# Designing a minibinder for a MarR family regulator

A phenylalanine flanked in sequence by a proline and an arginine marks this site on the target, a MarR family transcriptional regulator from Actinomycetes.

Target sequence: MAEAADRDPAPDPDPESHEGPLTIYLVKQLELAIRSFMDEALRPFRLTTFQYTALTVLQHRGRLSSAQLARRSFVRPQTMHEIVRSLEERGLIERAHAPGNRRIMEARLTREGEDLLAACAPTVQKLEDRLLHGMPDKRRSAFRQGLEDGLASLTGRHHG

Starting binder: MSRREYDALLEEIATLLAQMVRRVFEDGRVPEEEARRKIRRLRELLREIDVPESFKEAVLRFVEIVGRPGFRYRPGDPDARLIRAFKAMFGDLR

Modelled complex:
Amino acid sequence: MAEAADRDPAPDPDPESHEGPLTIYLVKQLELAIRSFMDEALRPFRLTTFQYTALTVLQHRGRLSSAQLARRSFVRPQTMHEIVRSLEERGLIERAHAPGNRRIMEARLTREGEDLLAACAPTVQKLEDRLLHGMPDKRRSAFRQGLEDGLASLTGRHHG
Amino acid sequence: MSRREYDALLEEIATLLAQMVRRVFEDGRVPEEEARRKIRRLRELLREIDVPESFKEAVLRFVEIVGRPGFRYRPGDPDARLIRAFKAMFGDLR
Repeated sequence: MAEAADRDPAPDPDPESHEGPLTIYLVKQLELAIRSFMDEALRPFRLTTFQYTALTVLQHRGRLSSAQLARRSFVRPQTMHEIVRSLEERGLIERAHAPGNRRIMEARLTREGEDLLAACAPTVQKLEDRLLHGMPDKRRSAFRQGLEDGLASLTGRHHG
Repeated sequence: MSRREYDALLEEIATLLAQMVRRVFEDGRVPEEEARRKIRRLRELLREIDVPESFKEAVLRFVEIVGRPGFRYRPGDPDARLIRAFKAMFGDLR
């Protein structure tokens, strides 16, 4: 994985050679840009990108332990513990024992968490539109598929 | 606008919204005189600050609802969802 101190490859990759920037570096740069724009856009809603991501993962998956949420969000367990605590203190999620296993605490969205996500949705959609602005529908689909394929390859999840 | 100016404006917006949210959920409404003053100030602040248009629209819709004469919060009304969203955003502030 690319790392903290940016190495400066050739300033302009030669489009006719195979010496252009690796896909990994482009994804890293894109993620950093998305995070920066997302944090700024979400600030009036009093959410960080990590908090927003945690809420959306719960919206899609339902109930998850903090450990499961950390893995799905690619966030260190300690960081996710703080995010979950903060969201619970604000009433955006609630925790309860897993059915059939009282040792496992699972988080889920509250009604307030759902309502906050709905309030943020148009703002986040505009960032999505901005990201994809220059892509025709076919390229948008290919881009999404490539990202999903890459993630599956790195995580070992090969199912469609 | 500098980051310091942005943060100050956003903090004032958050304070005004939190106060209105508190009145709505504690008293069922914002007193008419208080609502008029705070809504006027919020409109001024929203003109100065560079926040997402959807946030501005949400705030303006919120104040339109809670600022109406005779408004009283009812959990089952269509507008309750937006009011709860504002509680979720600002209800933990003082």

All structures and binding outcomes here are computational estimates, and none has been measured.

Initially, binder helix 1 meets target R43 and P44, helix 3 meets target P44, F45, P122 and T123, and helix 4 reaches from target R46 to D115. Each trial edits the baseline, the best design so far. Residues belong to the binder unless marked as the target's.

## Trial 1

What happens with R3Y in helix 1 and L93A in the tail?

Prediction: The effect is strongly negative. Position 3 no longer puts a positive charge near target R43, but tyrosine finds no lasting contact. Alanine loses leucine's packing against target R46, a plausible cost, although the two edits cannot be separated.

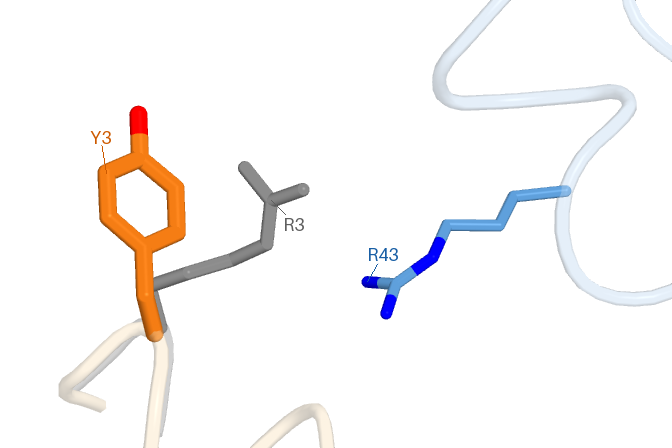
R3Y beside target R43, with the old side chain gray, the new one orange and the target blue. These views use one predicted model apiece and draw its polar contacts as dashes; the text counts only contacts that most of the models share.

## Trial 2

How does R3A fare with R81K in helix 4?

Prediction: The effect is neutral, and the baseline stays. Alanine removes the like charge near target R43, while lysine touches target D115 without arginine's salt bridge. The changes may offset each other, or both may matter little.

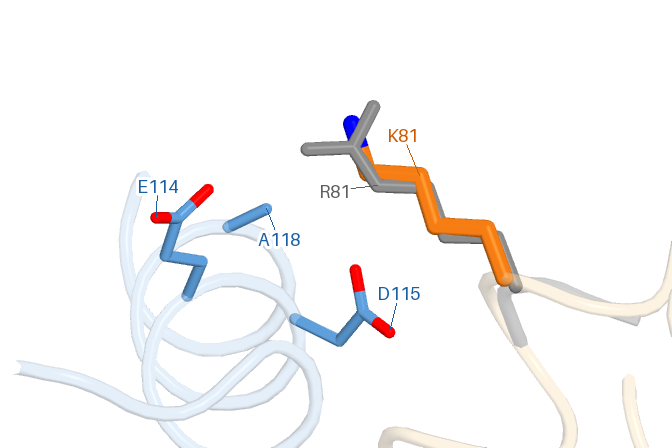
R81K with target E114, D115 and A118.

## Trial 3

What follows from A58L in helix 3 together with L93V?

Prediction: The effect is positive, and both edits enter the baseline. Leucine reaches target F45 and A119, where alanine makes no stable contact, and valine still rests against target R46. The added nonpolar contact may outweigh the hydrogen bond that S54 loses to the backbone of target T123.

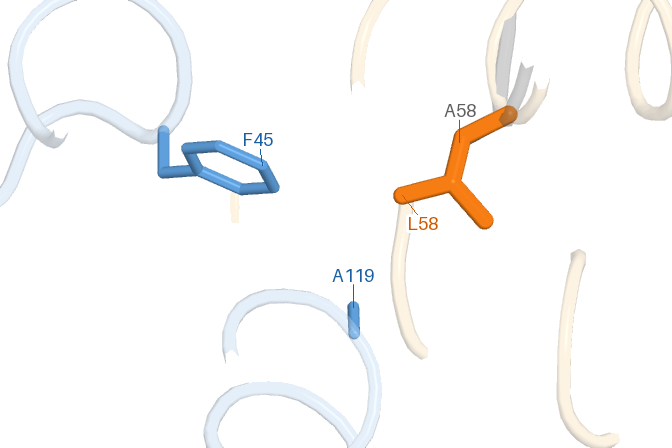
A58L with target F45 and A119.

## Trial 4

What do D7L in helix 1 and F55Y in helix 3 do?

Prediction: Their effect is negative. Leucine gives up the salt bridge to target R43 and only grazes it. Tyrosine keeps the ring against target P44 and F45, but brings a hydroxyl to a nonpolar surface. Either change could be costly.

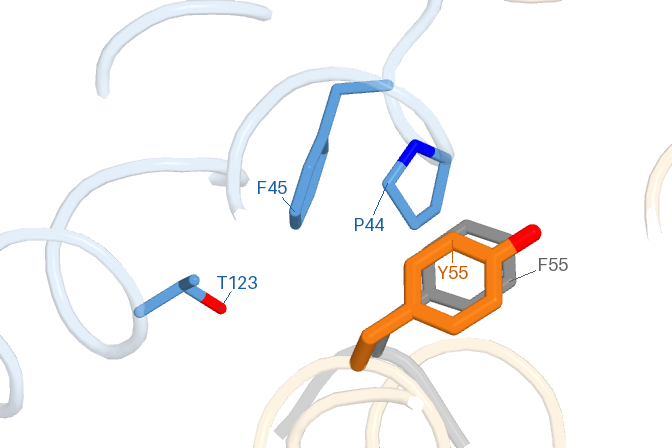
F55Y with target P44, F45 and T123.

## Trial 5

What about Y6F in helix 1 with V51K in the loop before helix 3?

Prediction: A strongly negative effect results. In the baseline, Y6 brushes target E40, R43 and P44, and V51 sits against target P44. The variant cannot be placed reliably, so its contacts are unknown, though a charged lysine may suit the proline's nonpolar ring poorly.

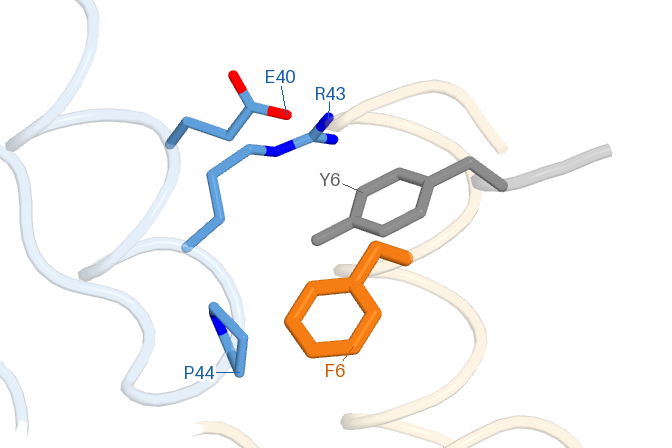
Y6F overlaid on the baseline pose, with target E40, R43 and P44.

## Trial 6

How does the design respond to P52Y in that loop and F90H in helix 4?

Prediction: There is essentially no change, so neither is kept. Tyrosine retains proline's contacts with target A41 and T123 and adds target K126. Histidine, like phenylalanine, lies against target R46. Touching more of the target does not necessarily strengthen predicted binding.

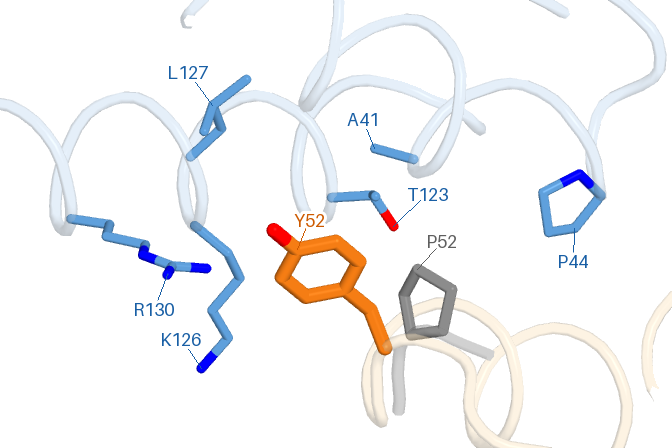
P52Y with target A41, P44, T123, K126, L127 and R130.

## Trial 7

What comes of L10K in helix 1 and A88Y in helix 4?

Prediction: The pair has a large negative effect. Beforehand, L10 leans on target R43 and P44, while A88 nestles against target E112 and L116 and makes a backbone hydrogen bond to target R90. No dependable arrangement emerges for the variant. Lysine might be repelled by target R43, or tyrosine might be too bulky.

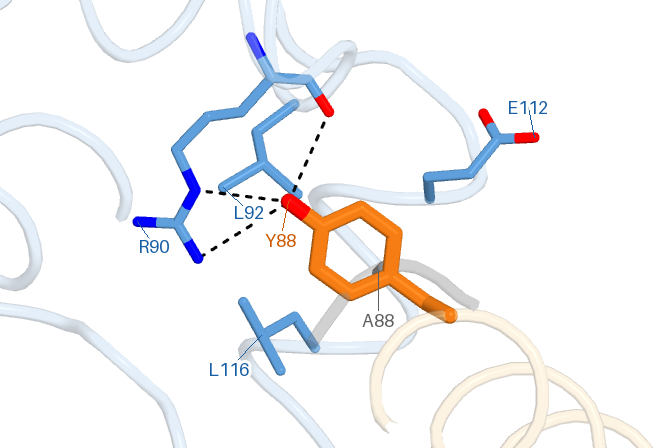
A88Y with target R90, L92, E112 and L116.

## Trial 8

What if helix 4 takes both R84E and A85R?

Prediction: The effect is strongly negative. Position 84 trades its salt bridge with target D115 for one with target R111, but now carries a like charge near target E112. R85 keeps alanine's contact with target D115 and adds a salt bridge. Meanwhile, L58 loses target F45 and A119, suggesting that the new charge pairs come at the expense of nonpolar packing.

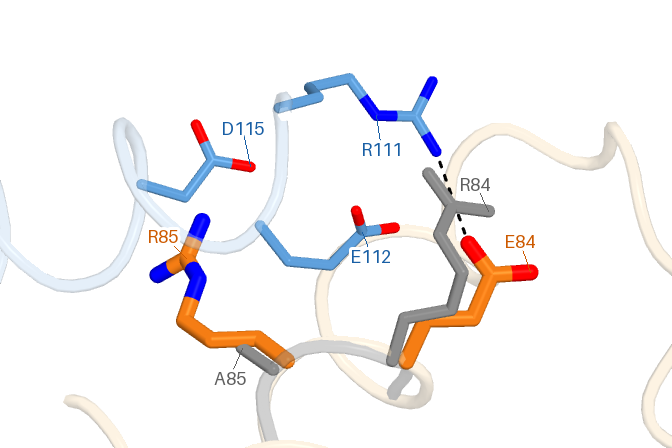
R84E and A85R with target R111, E112 and D115, the old binder overlaid on the new pose.

## Trial 9

How does Y6F fare alongside F90G?

Prediction: The outcome is negative. F6 settles against target R43, which tyrosine only brushes. Glycine replaces ring packing on target R46 with a backbone hydrogen bond, and that arginine also loses its salt bridge with D92 and its contact with V93. Flexible glycine may loosen the helix end and tail.

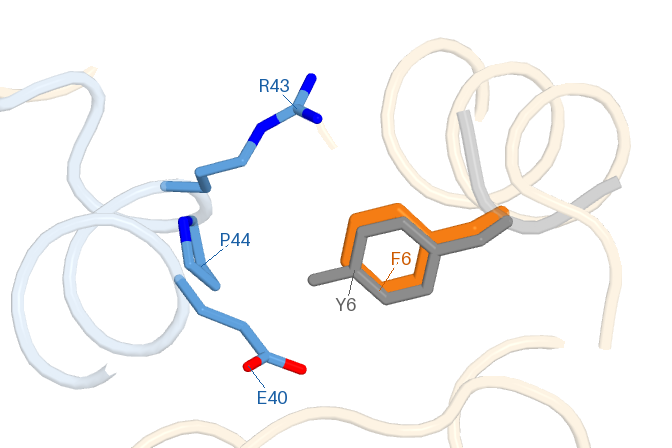
Y6F with target E40, R43 and P44.

## Trial 10

What do V63L in helix 3 and M89I in helix 4 bring?

Prediction: Their effect is positive, and both are carried forward. Isoleucine preserves methionine's packing with target F45 and L116 and its backbone hydrogen bond to target R46, and now packs against that arginine too. The branched side chain may fit more snugly. Position 63 stays off the interface, but could contribute through the binder's fold.

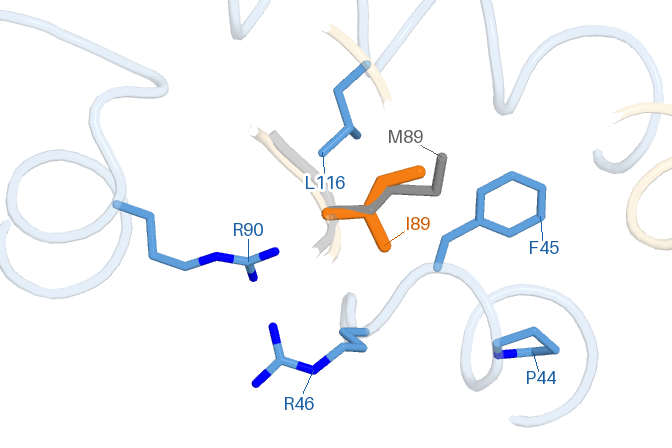
M89I with target P44, F45, R46, R90 and L116.

## Trial 11

What happens with S54A in helix 3 and A85L in helix 4?

Prediction: A positive effect makes this the new baseline. A54 stays against target P122 but loses serine's packing and hydrogen bond with target T123. L85 extends alanine's contact with target D115 to target L116, and R84 gains a salt bridge with target E112. These gains may outweigh the losses, which include L58's contact with target F45.

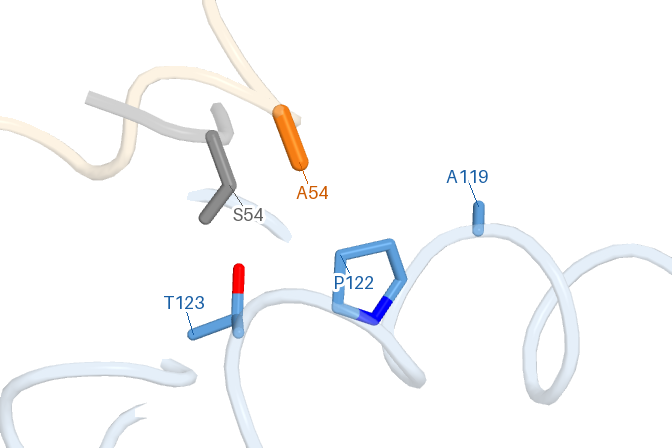
S54A with target A119, P122 and T123.

## Trial 12

Where do Y6Q and A88M lead?

Prediction: The effect is negative. Y6 rests against target R43 in this baseline, and glutamine loses that contact. Methionine keeps target L92 and E112 and adds target G91, but forfeits the backbone hydrogen bond to target R90. Together with trial 7, this suggests limited room at position 88, without isolating it.

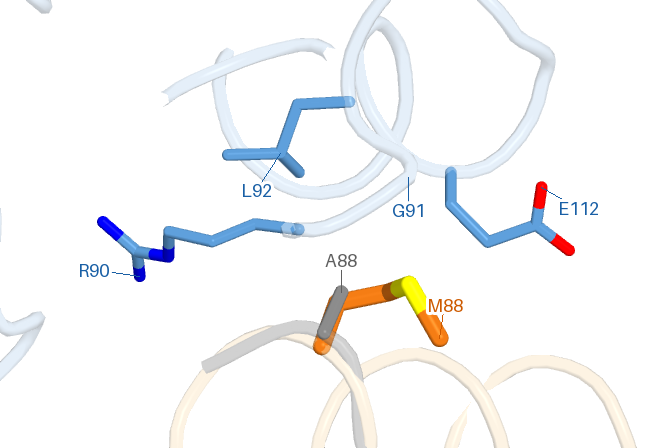
A88M with target R90, G91, L92 and E112.

## Trial 13

What is the result of L10Q with D92M in the tail?

Prediction: It is neutral, and the baseline stands. Glutamine keeps target P44 but lets go of target R43. Methionine loses the salt bridge to target R46 and only skims target E89 and R90. Binder E11 pairs with target R46 instead, which may compensate.

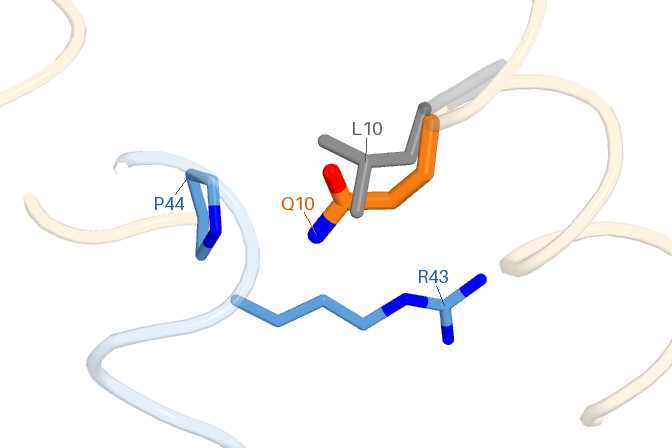
L10Q with target R43 and P44.

## Trial 14

How do Y6L and D92N compare with the baseline?

Prediction: They make no appreciable difference and are not kept. Leucine reduces tyrosine's packing on target R43 to a light touch. Asparagine drops the salt bridge to target R46 and grazes target R90. The contacts do not explain why these losses are tolerated.

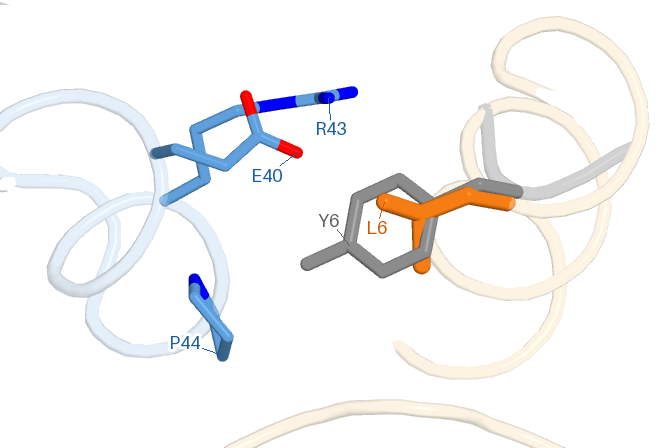
Y6L with target E40, R43 and P44.

## Trial 15

What if D92N is paired with L85Y?

Prediction: The effect is strongly negative. N92 again lacks the salt bridge to target R46. Tyrosine keeps target D115 and L116 and hydrogen bonds to the former's backbone, yet L58 loses target A119. Since trial 14 tolerates D92N, suspicion falls on tyrosine, which, like arginine here, may prop helix 3 away from the target.

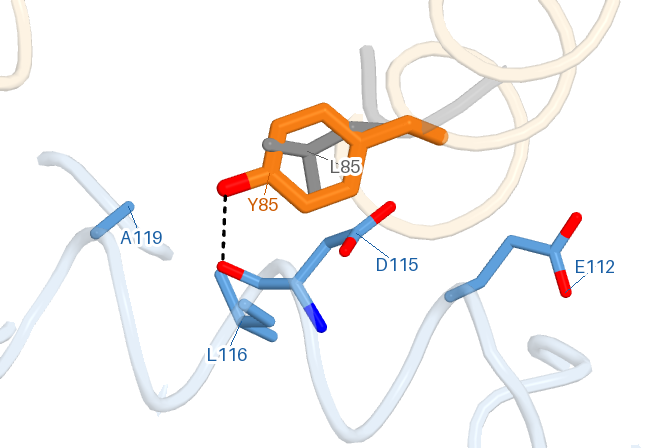
L85Y with target E112, D115, L116 and A119.

## What this target wants

The best design comes from trial 11. It carries A58L, L93V, V63L, M89I, S54A and A85L, with a confidently modelled interface and a strongly positive predicted effect relative to the start.

Final binder: MSRREYDALLEEIATLLAQMVRRVFEDGRVPEEEARRKIRRLRELLREIDVPEAFKELVLRFLEIVGRPGFRYRPGDPDARLIRLFKAIFGDVR

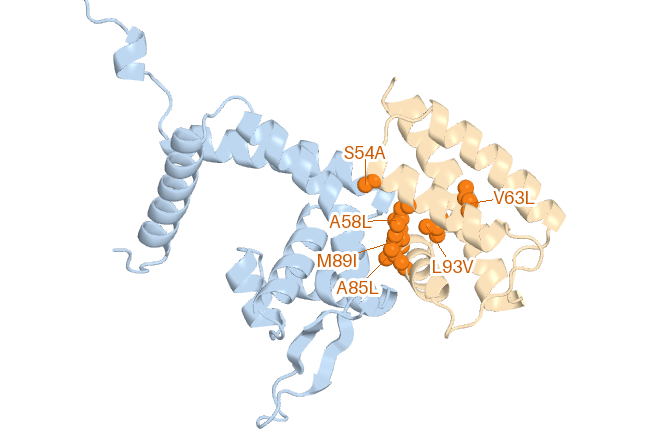
The final complex, with the target pale blue, the binder pale orange and side chains that differ from the start as orange spheres.

Because the edits come in pairs, preferences at single positions are inferences. The predictions favor a nonpolar center: V51 and F55 on target P44, F55 and I89 on target F45, L58 on target A119, and L85 and I89 on target L116. Alanine suffices at position 54.

Around that center, they favor an acidic D7 and a hydrophobic side chain at position 6 beside target R43, with a ring at position 90 and an aliphatic side chain larger than alanine at position 93 against target R46. The salt bridges from R81 and D92 appear more dispensable.

The predictions disfavor designs with lysine at binder position 10 or 51, glycine at 90, bulk at 88, or arginine or tyrosine at 85, where new polar bonds come with lost nonpolar packing.